Scientist: How does a nanobody grip a surface where lysines and acidic side chains lie among hydrophobic ones, across a helix and neighbouring strands? That is the problem at this site on PurS, a subunit of phosphoribosylformylglycinamidine synthase.

The target sequence is: MEITVNIFFKEGVLDPQGKAIQKALHSLNFHKVSEVKIAKQIKIKLDEKDKEKAKKEVIQMCEELLVNSVIEDYELVL

The starting nanobody is: QVQLVESGGGLVQPGGSLRLSCAASGFTLSSDYIYTMGWFRQAPGQGLEAVAAIQLVLGTTYYADSVKGRFTISRDNSKNTLYLQMNSLRAEDTAVYYCAAQSTVSPLTPSYVKYWGQGTLVTVSS

Predicted complex (target, then binder):
Amino acid sequence: MEITVNIFFKEGVLDPQGKAIQKALHSLNFHKVSEVKIAKQIKIKLDEKDKEKAKKEVIQMCEELLVNSVIEDYELVL
Amino acid sequence: QVQLVESGGGLVQPGGSLRLSCAASGFTLSSDYIYTMGWFRQAPGQGLEAVAAIQLVLGTTYYADSVKGRFTISRDNSKNTLYLQMNSLRAEDTAVYYCAAQSTVSPLTPSYVKYWGQGTLVTVSS
């Protein structure tokens, strides 16, 4: 089955790519842009048929590797 | 339509106990899109405080330092209900308690909350 993980910066954490994009947009005269945030999406295919078991495994992968819990939060999409 | 309905609040003496319930409808606690539930509280003239939370997949629990050892969060998936057992209550625990549900796996954060309950008043007074 496939589980999608959406990973994004916590509130108050600097988003360097978002900040750079915001600056570039202002230089192109999009001056009403107040914030740009970048998130990443990780699509995981795993050989598991049990949805509840797959959710547990993906959350473990996030906690151990995929997500830096100091600066990022995440959600799952099935 | 999603609803969270709190119950179990009331007046209790210091040192007493209460159990709050939050009955969920419109989604199940084994849902594919709600991953963290818990309780905020708001005392008169104060901001919101995250009190306790449970991550619904792994069962990991989180507690504010002010309630550790006194409060216990739990759930019963068959009744689609979240509980907060509050023991050794103090005057400082007086607040409106709100049940909350969020789609993120992270600890409770007000801006991530998708659904709020209406609140139940807990008063701890002699």
């Amino acid at each position: 089955m496939e589980i999608t993980v959406n990973i994004f910066f916590k509130e108050g954490v600097l988003d360097p790519q978002g900040k750079a994009i915001q600056k570039a947009l202002h230089s192109l005269n999009f001056h009403k842009v107040s914030e740009v945030k970048i998130a990443k999406q990780i699509k995981i295919k795993l050989d598991e048929k049990d949805k509840e078991k797959a959710k547990k495994e993906v959350i473990q992968m996030c906690e151990e590797l995929l997500v830096n819990s100091v600066i990022e939060d995440y959600e799952l999409v099935l | 339509q999603v609803q969270l309905v709190e119950s179990g609040g009331g007046l209790v003496q210091p040192g007493g106990s209460l159990r709050l319930s939050c009955a969920a409808s419109g989604f199940t606690l084994s849902s594919d899109y709600i991953y963290t539930m818990g309780w905020f509280r708001q005392a008169p003239g104060q901001g919101l405080e995250a009190v306790a939370a449970i991550q619904l997949v792994l069962g990991t629990t989180y507690y504010a330092d002010s309630v550790k050892g006194r409060f216990t969060i739990s759930r019963d998936n068959s009744k689609n209900t979240l509980y907060l057992q509050m023991n050794s209550l103090r005057a400082e625990d007086t607040a409106v308690y709100y049940c909350a549900a969020q789609s993120t796996v992270s600890p409770l954060t007000p801006s991530y909350v998708k659904y709020w309950g209406q609140g139940t008043l807990v008063t701890v007074s002699s």

Colleague: All structures and binding effects here are computed, not measured. Numbering runs sequentially along each chain, without an antibody scheme. Every substitution is in the binder, and each variant is compared with the parent sequence, the best design so far.

Scientist: What does S30D do in CDR1?

Colleague: It is expected to make little difference, so it is not kept. Ser30 only grazes target Glu52 and Lys55. Asp30 gains a backbone hydrogen bond to that lysine, but no salt bridge.

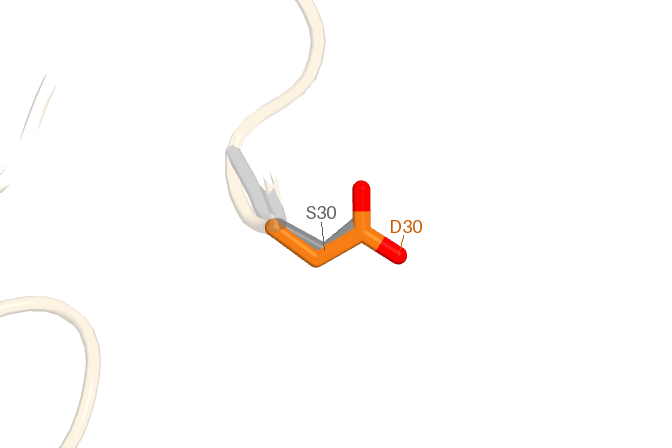
S30D is shown with the old side chain gray and the new one orange; target residues, blue in close-ups, are too distant to appear here. Throughout, dashed lines are the polar contacts of just the one model drawn; the text goes by what most predictions agree on, which may be fewer bonds.

Scientist: And D32E, Y35N and V105A together?

Colleague: They are expected to hurt badly, leaving no reliable binding pose. In the parent sequence, Asp32 forms salt bridges with target Lys51 and Lys55, Tyr35 rests against target Lys55, Ile59 and Leu76, and Val105 sits on target Tyr74. Shrinking two packing side chains may be the cost, though none is tested separately.

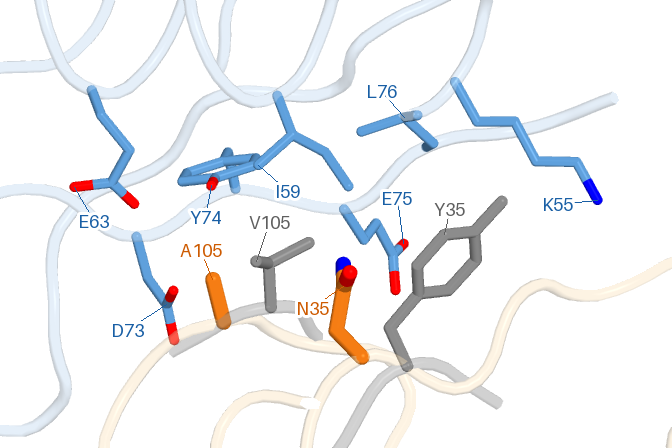
V105A and Y35N appear with target Lys55, Ile59, Tyr74 and Leu76.

Scientist: What about S30D with T104V and T109Y?

Colleague: This combination is expected to help, and all three carry forward. Both CDR3 threonines hardly reach the target, whereas Val104 packs against target Phe8 and Tyr109 against target Glu11. Valine swaps a hydroxyl for a methyl, plausibly suiting the phenyl ring, and tyrosine reaches farther. The credit belongs to the set.

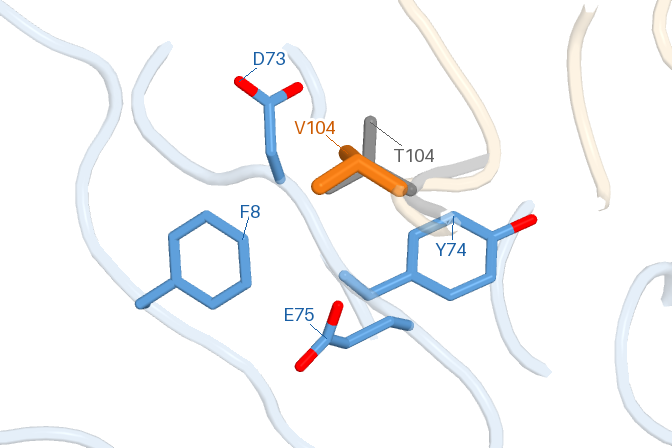
T104V is shown beside target Phe8, Asp73, Tyr74 and Glu75.

Scientist: How does S103T fare?

Colleague: The prediction is neutral, and Ser103 stays. Either hydroxyl hydrogen-bonds to target Glu75. Binder Asp32 and Val104 gain packing with target Leu78 and Glu75, respectively, without evident benefit.

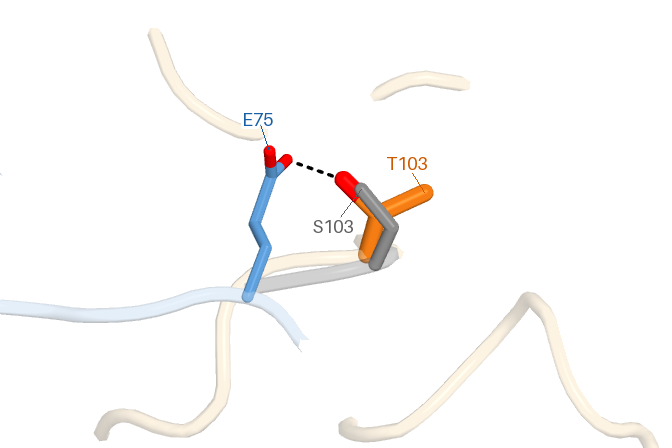
S103T appears with target Glu75.

Scientist: Suppose the variant carries D32Q, V104W and V105W?

Colleague: That is expected to hurt greatly, and no dependable complex emerges. Glutamine lacks the charge that pairs Asp32 with the target lysines, while two tryptophans may be too bulky where the valines meet target Phe8 and Tyr74.

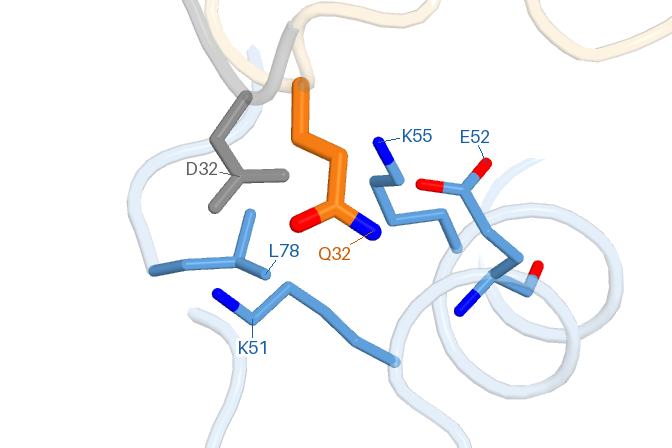
D32Q is laid onto the earlier design's pose, near target Lys51, Glu52 and Lys55.

Scientist: What follows from Y35D, Q55M, V57A and S111D?

Colleague: These are expected to hurt severely, with the binder's placement uncertain. Tyr35 and CDR2's Val57 normally cover the target helix around Lys55 and Ile59, which binder Gln55 only brushes. That cover probably shrinks, and Asp111 could repel target Glu11, the hydrogen-bond partner of Ser111.

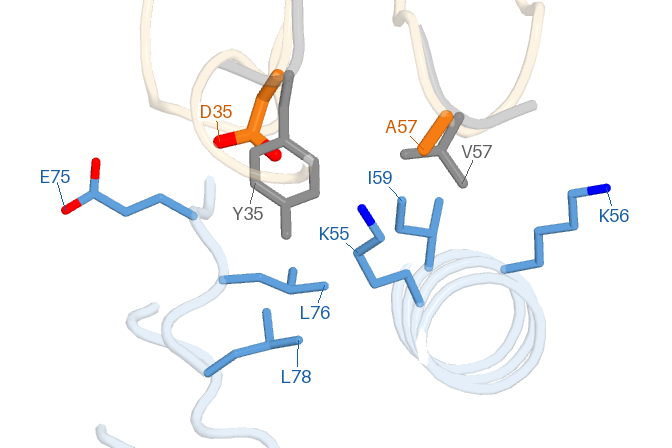
Y35D and V57A are laid onto the earlier design's pose, with target Lys55, Lys56, Ile59 and Leu76.

Scientist: And V105Y alone?

Colleague: By itself it is expected to hurt greatly. Val105 packs against target Tyr74, and their backbones share a hydrogen bond. With tyrosine there is no convincing pose, suggesting that a large ring cannot fit where the backbones approach so closely.

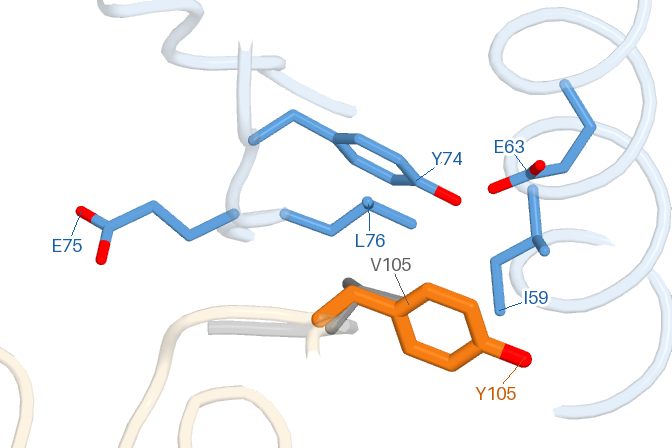
V105Y is shown among target Ile59, Glu63, Tyr74 and Leu76.

Scientist: What does P107V do?

Colleague: It is expected to help, and joins the parent sequence. Both residues merely skim target Lys10 and Asp73, but their neighbours gain contacts. Val105 reaches target Ile59, and Ser106 packs against target Tyr74 and hydrogen-bonds to its backbone. Removing proline's ring may let this version of the loop settle closer.

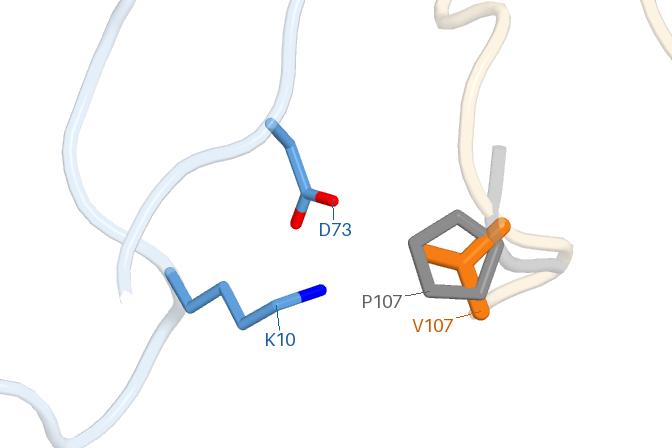
P107V appears beside target Lys10 and Asp73.

Scientist: How about V57D, S106R and Y112M?

Colleague: Together they are expected to hurt badly, yielding no trustworthy pose. Asp57 puts charge where valine met target Ile59. Arg106 replaces a serine bonded to target Asp73 and Tyr74. Methionine lacks both the ring that Tyr112 sets against target Phe8 and its hydroxyl for target Asp73. The blame cannot be apportioned.

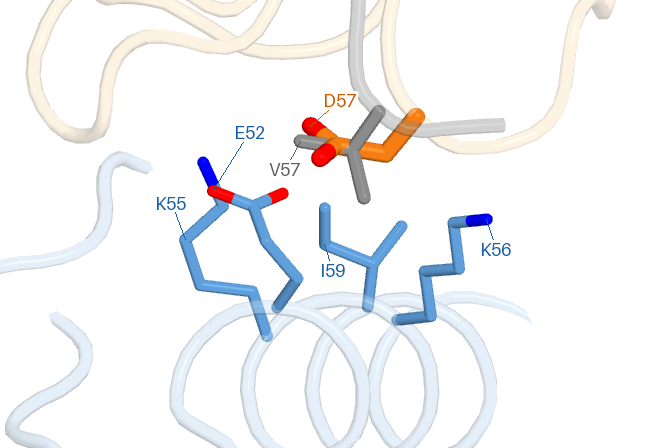
V57D is shown with target Glu52, Lys55, Lys56 and Ile59.

Scientist: And D32I, V105M and S106R?

Colleague: This variant is also expected to hurt greatly, and cannot be placed reliably. Ile32 cannot form aspartate's salt bridges, and Met105 may crowd valine's place by target Ile59 and Tyr74. Arginine again arrives in company, so its own effect is unresolved.

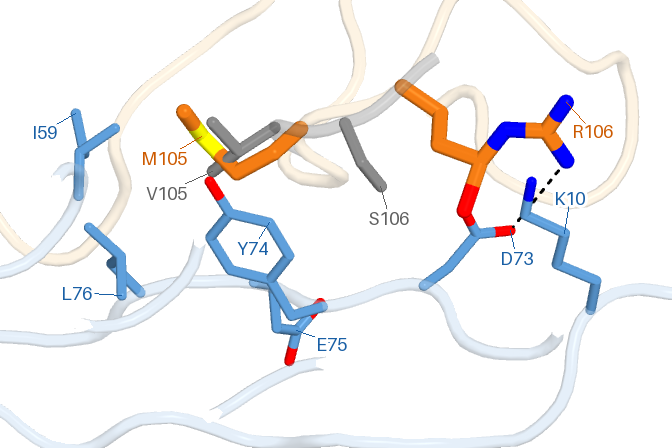
S106R and V105M appear with target Lys10, Ile59, Asp73 and Tyr74.

Scientist: What happens with L58F, V105I and Y109K?

Colleague: They are expected to hurt. Phe58 keeps leucine's contacts with target Lys56 and Ile59 and adds Gln60, while Ile105 keeps valine's. However, Lys109 gives up the packing against target Glu11, and Ser106 loses hold of target Tyr74. Those losses may outweigh the added contacts.

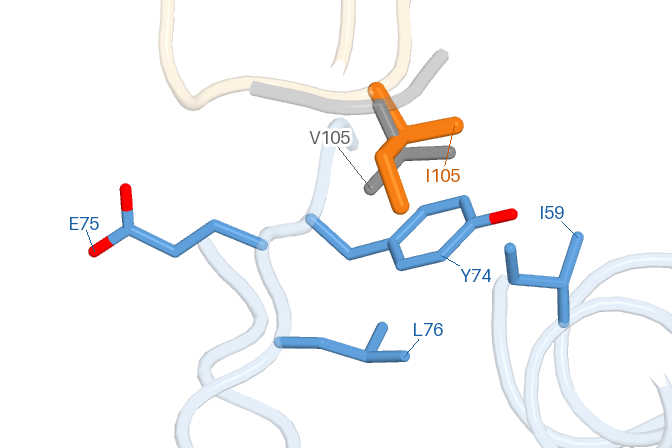
V105I is shown against target Ile59, Tyr74, Glu75 and Leu76.

Scientist: What of Q55N, V107P and Y109T?

Colleague: The set is expected to hurt a great deal. Asn55, like glutamine, scarcely meets target Ile59. Thr109 loses the packing against target Glu11, and with proline restored, the contacts that Val105 and Ser106 had gained disappear. Undoing these CDR3 contacts is the likely cause.

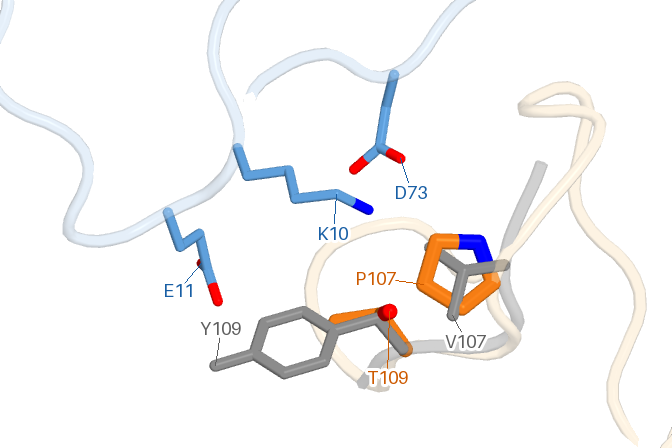
V107P and Y109T appear with target Lys10, Glu11 and Asp73.

Scientist: And D30S, Y33F, V104T and V107P?

Colleague: These too are expected to hurt heavily. Ser30 makes a backbone hydrogen bond to target Lys55, and position 33 has no lasting contact either way. Thr104 packs against target Asp73 instead of Phe8, while Ser106 loses its hydrogen bonds to target Asp73 and Tyr74. A poorer CDR3 fit seems plausible.

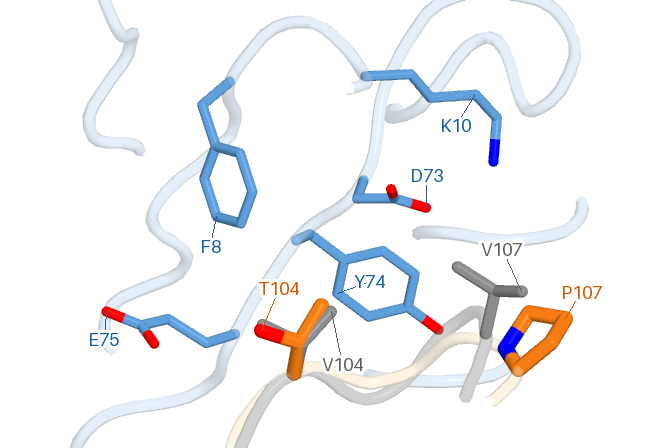
V104T and V107P are shown with target Phe8, Lys10, Asp73 and Tyr74.

Scientist: How do L29F, Y33S, S106R and V107P fare?

Colleague: They are expected to help, and all four enter the parent sequence. Arg106 trades serine's hydrogen bonds for salt bridges to target Glu63 and Asp73 and packing against target Ser69, despite the like charge of target Lys10 nearby. Positions 29 and 33 make no stable contact, and 107 stays peripheral. Arginine's reach may make valine's loop adjustment unnecessary, although this variant cannot isolate that.

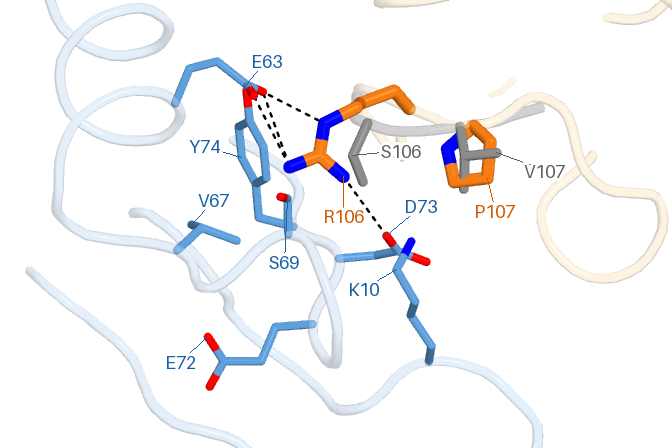
S106R and V107P appear among target Lys10, Glu63, Ser69 and Asp73.

Scientist: Does S111T change anything?

Colleague: It is expected to leave binding about the same, so serine remains. Ser111 now only brushes target Glu11, and threonine hydrogen-bonds to it. Such a bond may do little more than replace one to water.

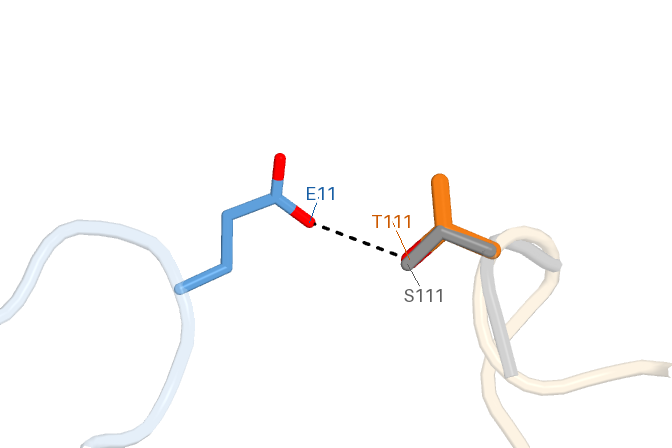
S111T is shown beside target Glu11.

Scientist: What about D30S, Q55N and Y109T?

Colleague: That variant is expected to hurt sharply. Ser30 keeps the backbone bond to target Lys55, and Asn55 remains marginal. Thr109 loses target Glu11, however, and Arg106 loses target Ser69 and Asp73. Tyr109 may therefore support the loop as well as make its own contact.

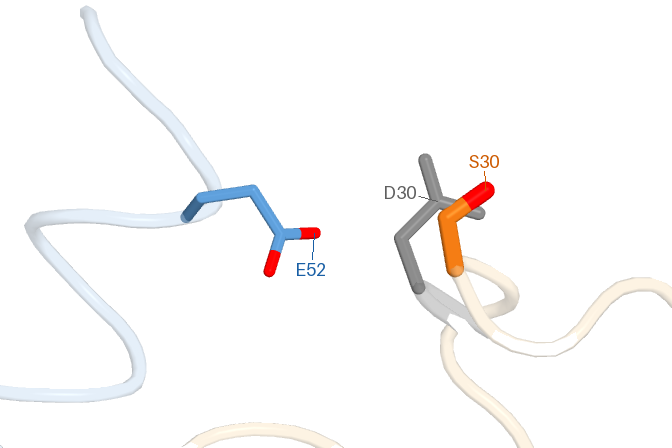
D30S appears with target Glu52.

Scientist: And S103T, Y109R and Y112F?

Colleague: They are expected to hurt severely, leaving the pose unresolved. Phe112 lacks the hydroxyl for bonding to target Asp73, and Arg109 replaces the ring lying against target Glu11. S103T was neutral earlier, so suspicion falls on the tyrosine substitutions.

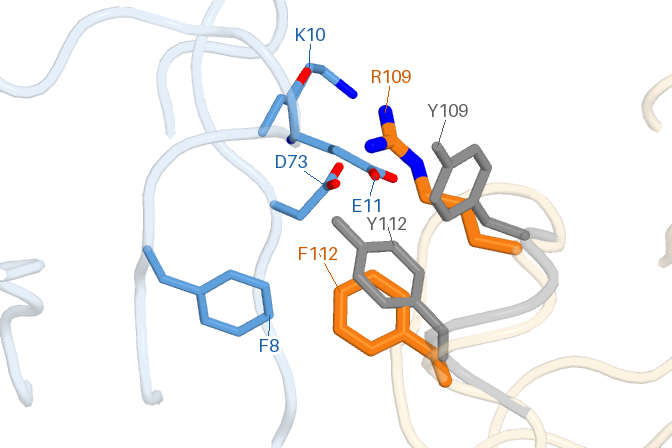
Y112F and Y109R are shown with target Phe8, Lys10, Glu11 and Asp73.

Scientist: What comes of V57L, S103F, V104I and R106N?

Colleague: This is expected to hurt greatly, with no credible bound arrangement. Phe103 cannot supply serine's hydrogen bond to target Glu75, nor Asn106 arginine's salt bridges. Enlarging the valines could also disturb packing against target Ile59 and Phe8.

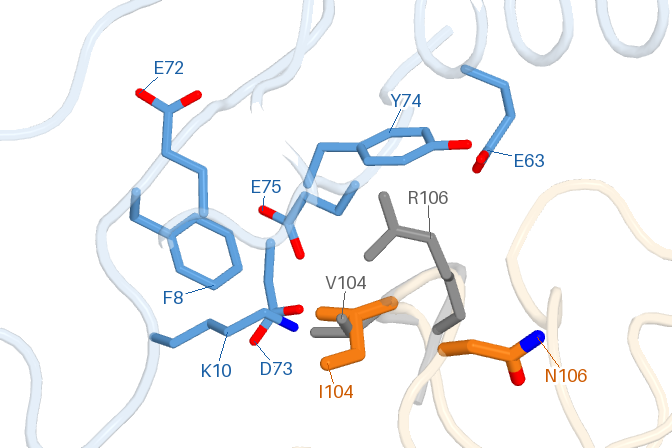
R106N and V104I appear with target Phe8, Glu63, Asp73 and Glu75.

Scientist: And R106S alone?

Colleague: The reversal is expected to hurt badly. Serine touches target Asp73, but both salt bridges and the packing against target Ser69 vanish. This isolates arginine's value in the present loop, probably through its charge and length.

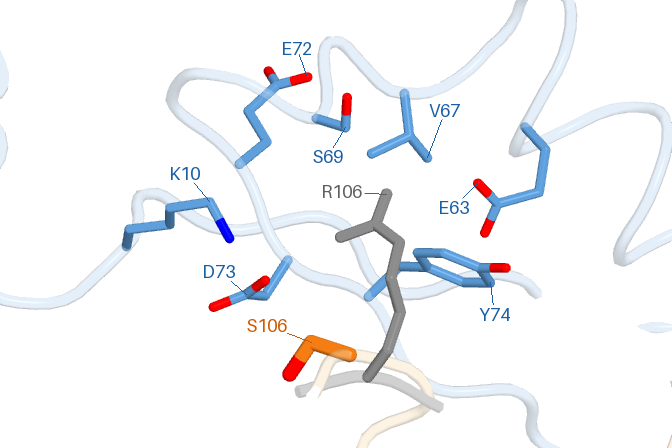
R106S is shown among target Lys10, Glu63, Ser69 and Asp73.

Scientist: Which design is best overall?

Colleague: The one carrying L29F, S30D, Y33S, T104V, S106R and T109Y. It is predicted to bind far better than the start, with a confidently modelled interface.

Its sequence is: QVQLVESGGGLVQPGGSLRLSCAASGFTFDSDSIYTMGWFRQAPGQGLEAVAAIQLVLGTTYYADSVKGRFTISRDNSKNTLYLQMNSLRAEDTAVYYCAAQSVVRPLYPSYVKYWGQGTLVTVSS

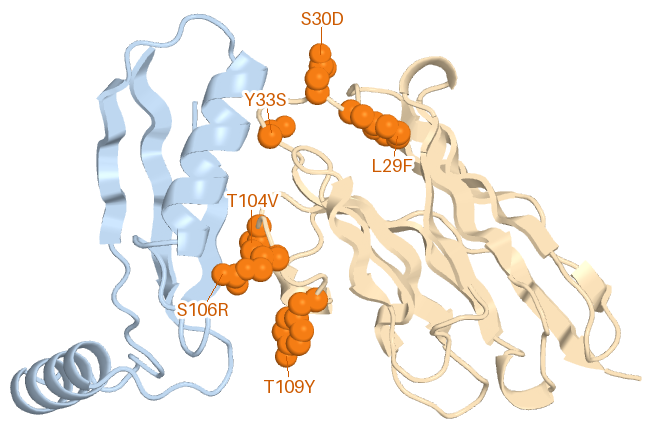
The final complex shows the target in pale blue and the binder in pale orange, with side chains that differ from the start as orange spheres.

Scientist: So what does this target want from a binder?

Colleague: Along the helix, the predictions favor acidic Asp32 facing target Lys51 and Lys55, with Tyr35, Val57 and Leu58 covering the nonpolar surface around target Lys55, Lys56, Ile59 and Leu76. In CDR3 they favor compact valines at 104 and 105 against target Phe8 and Tyr74, a small hydroxyl at 103 for target Glu75, and Arg106 bridging target Glu63 and Asp73. Tyrosine is preferred at 109, against target Glu11, and at 112, against target Phe8 and Asp73.

The clearest things to avoid are a bulky ring at 105 and shortening Arg106 to serine in the final loop. On evidence from combined substitutions only, the predictions also disfavor neutralizing Asp32, putting small polar or acidic residues at 35 or 57, and replacing Tyr109 or Tyr112, even when a positive charge at 109 looks complementary.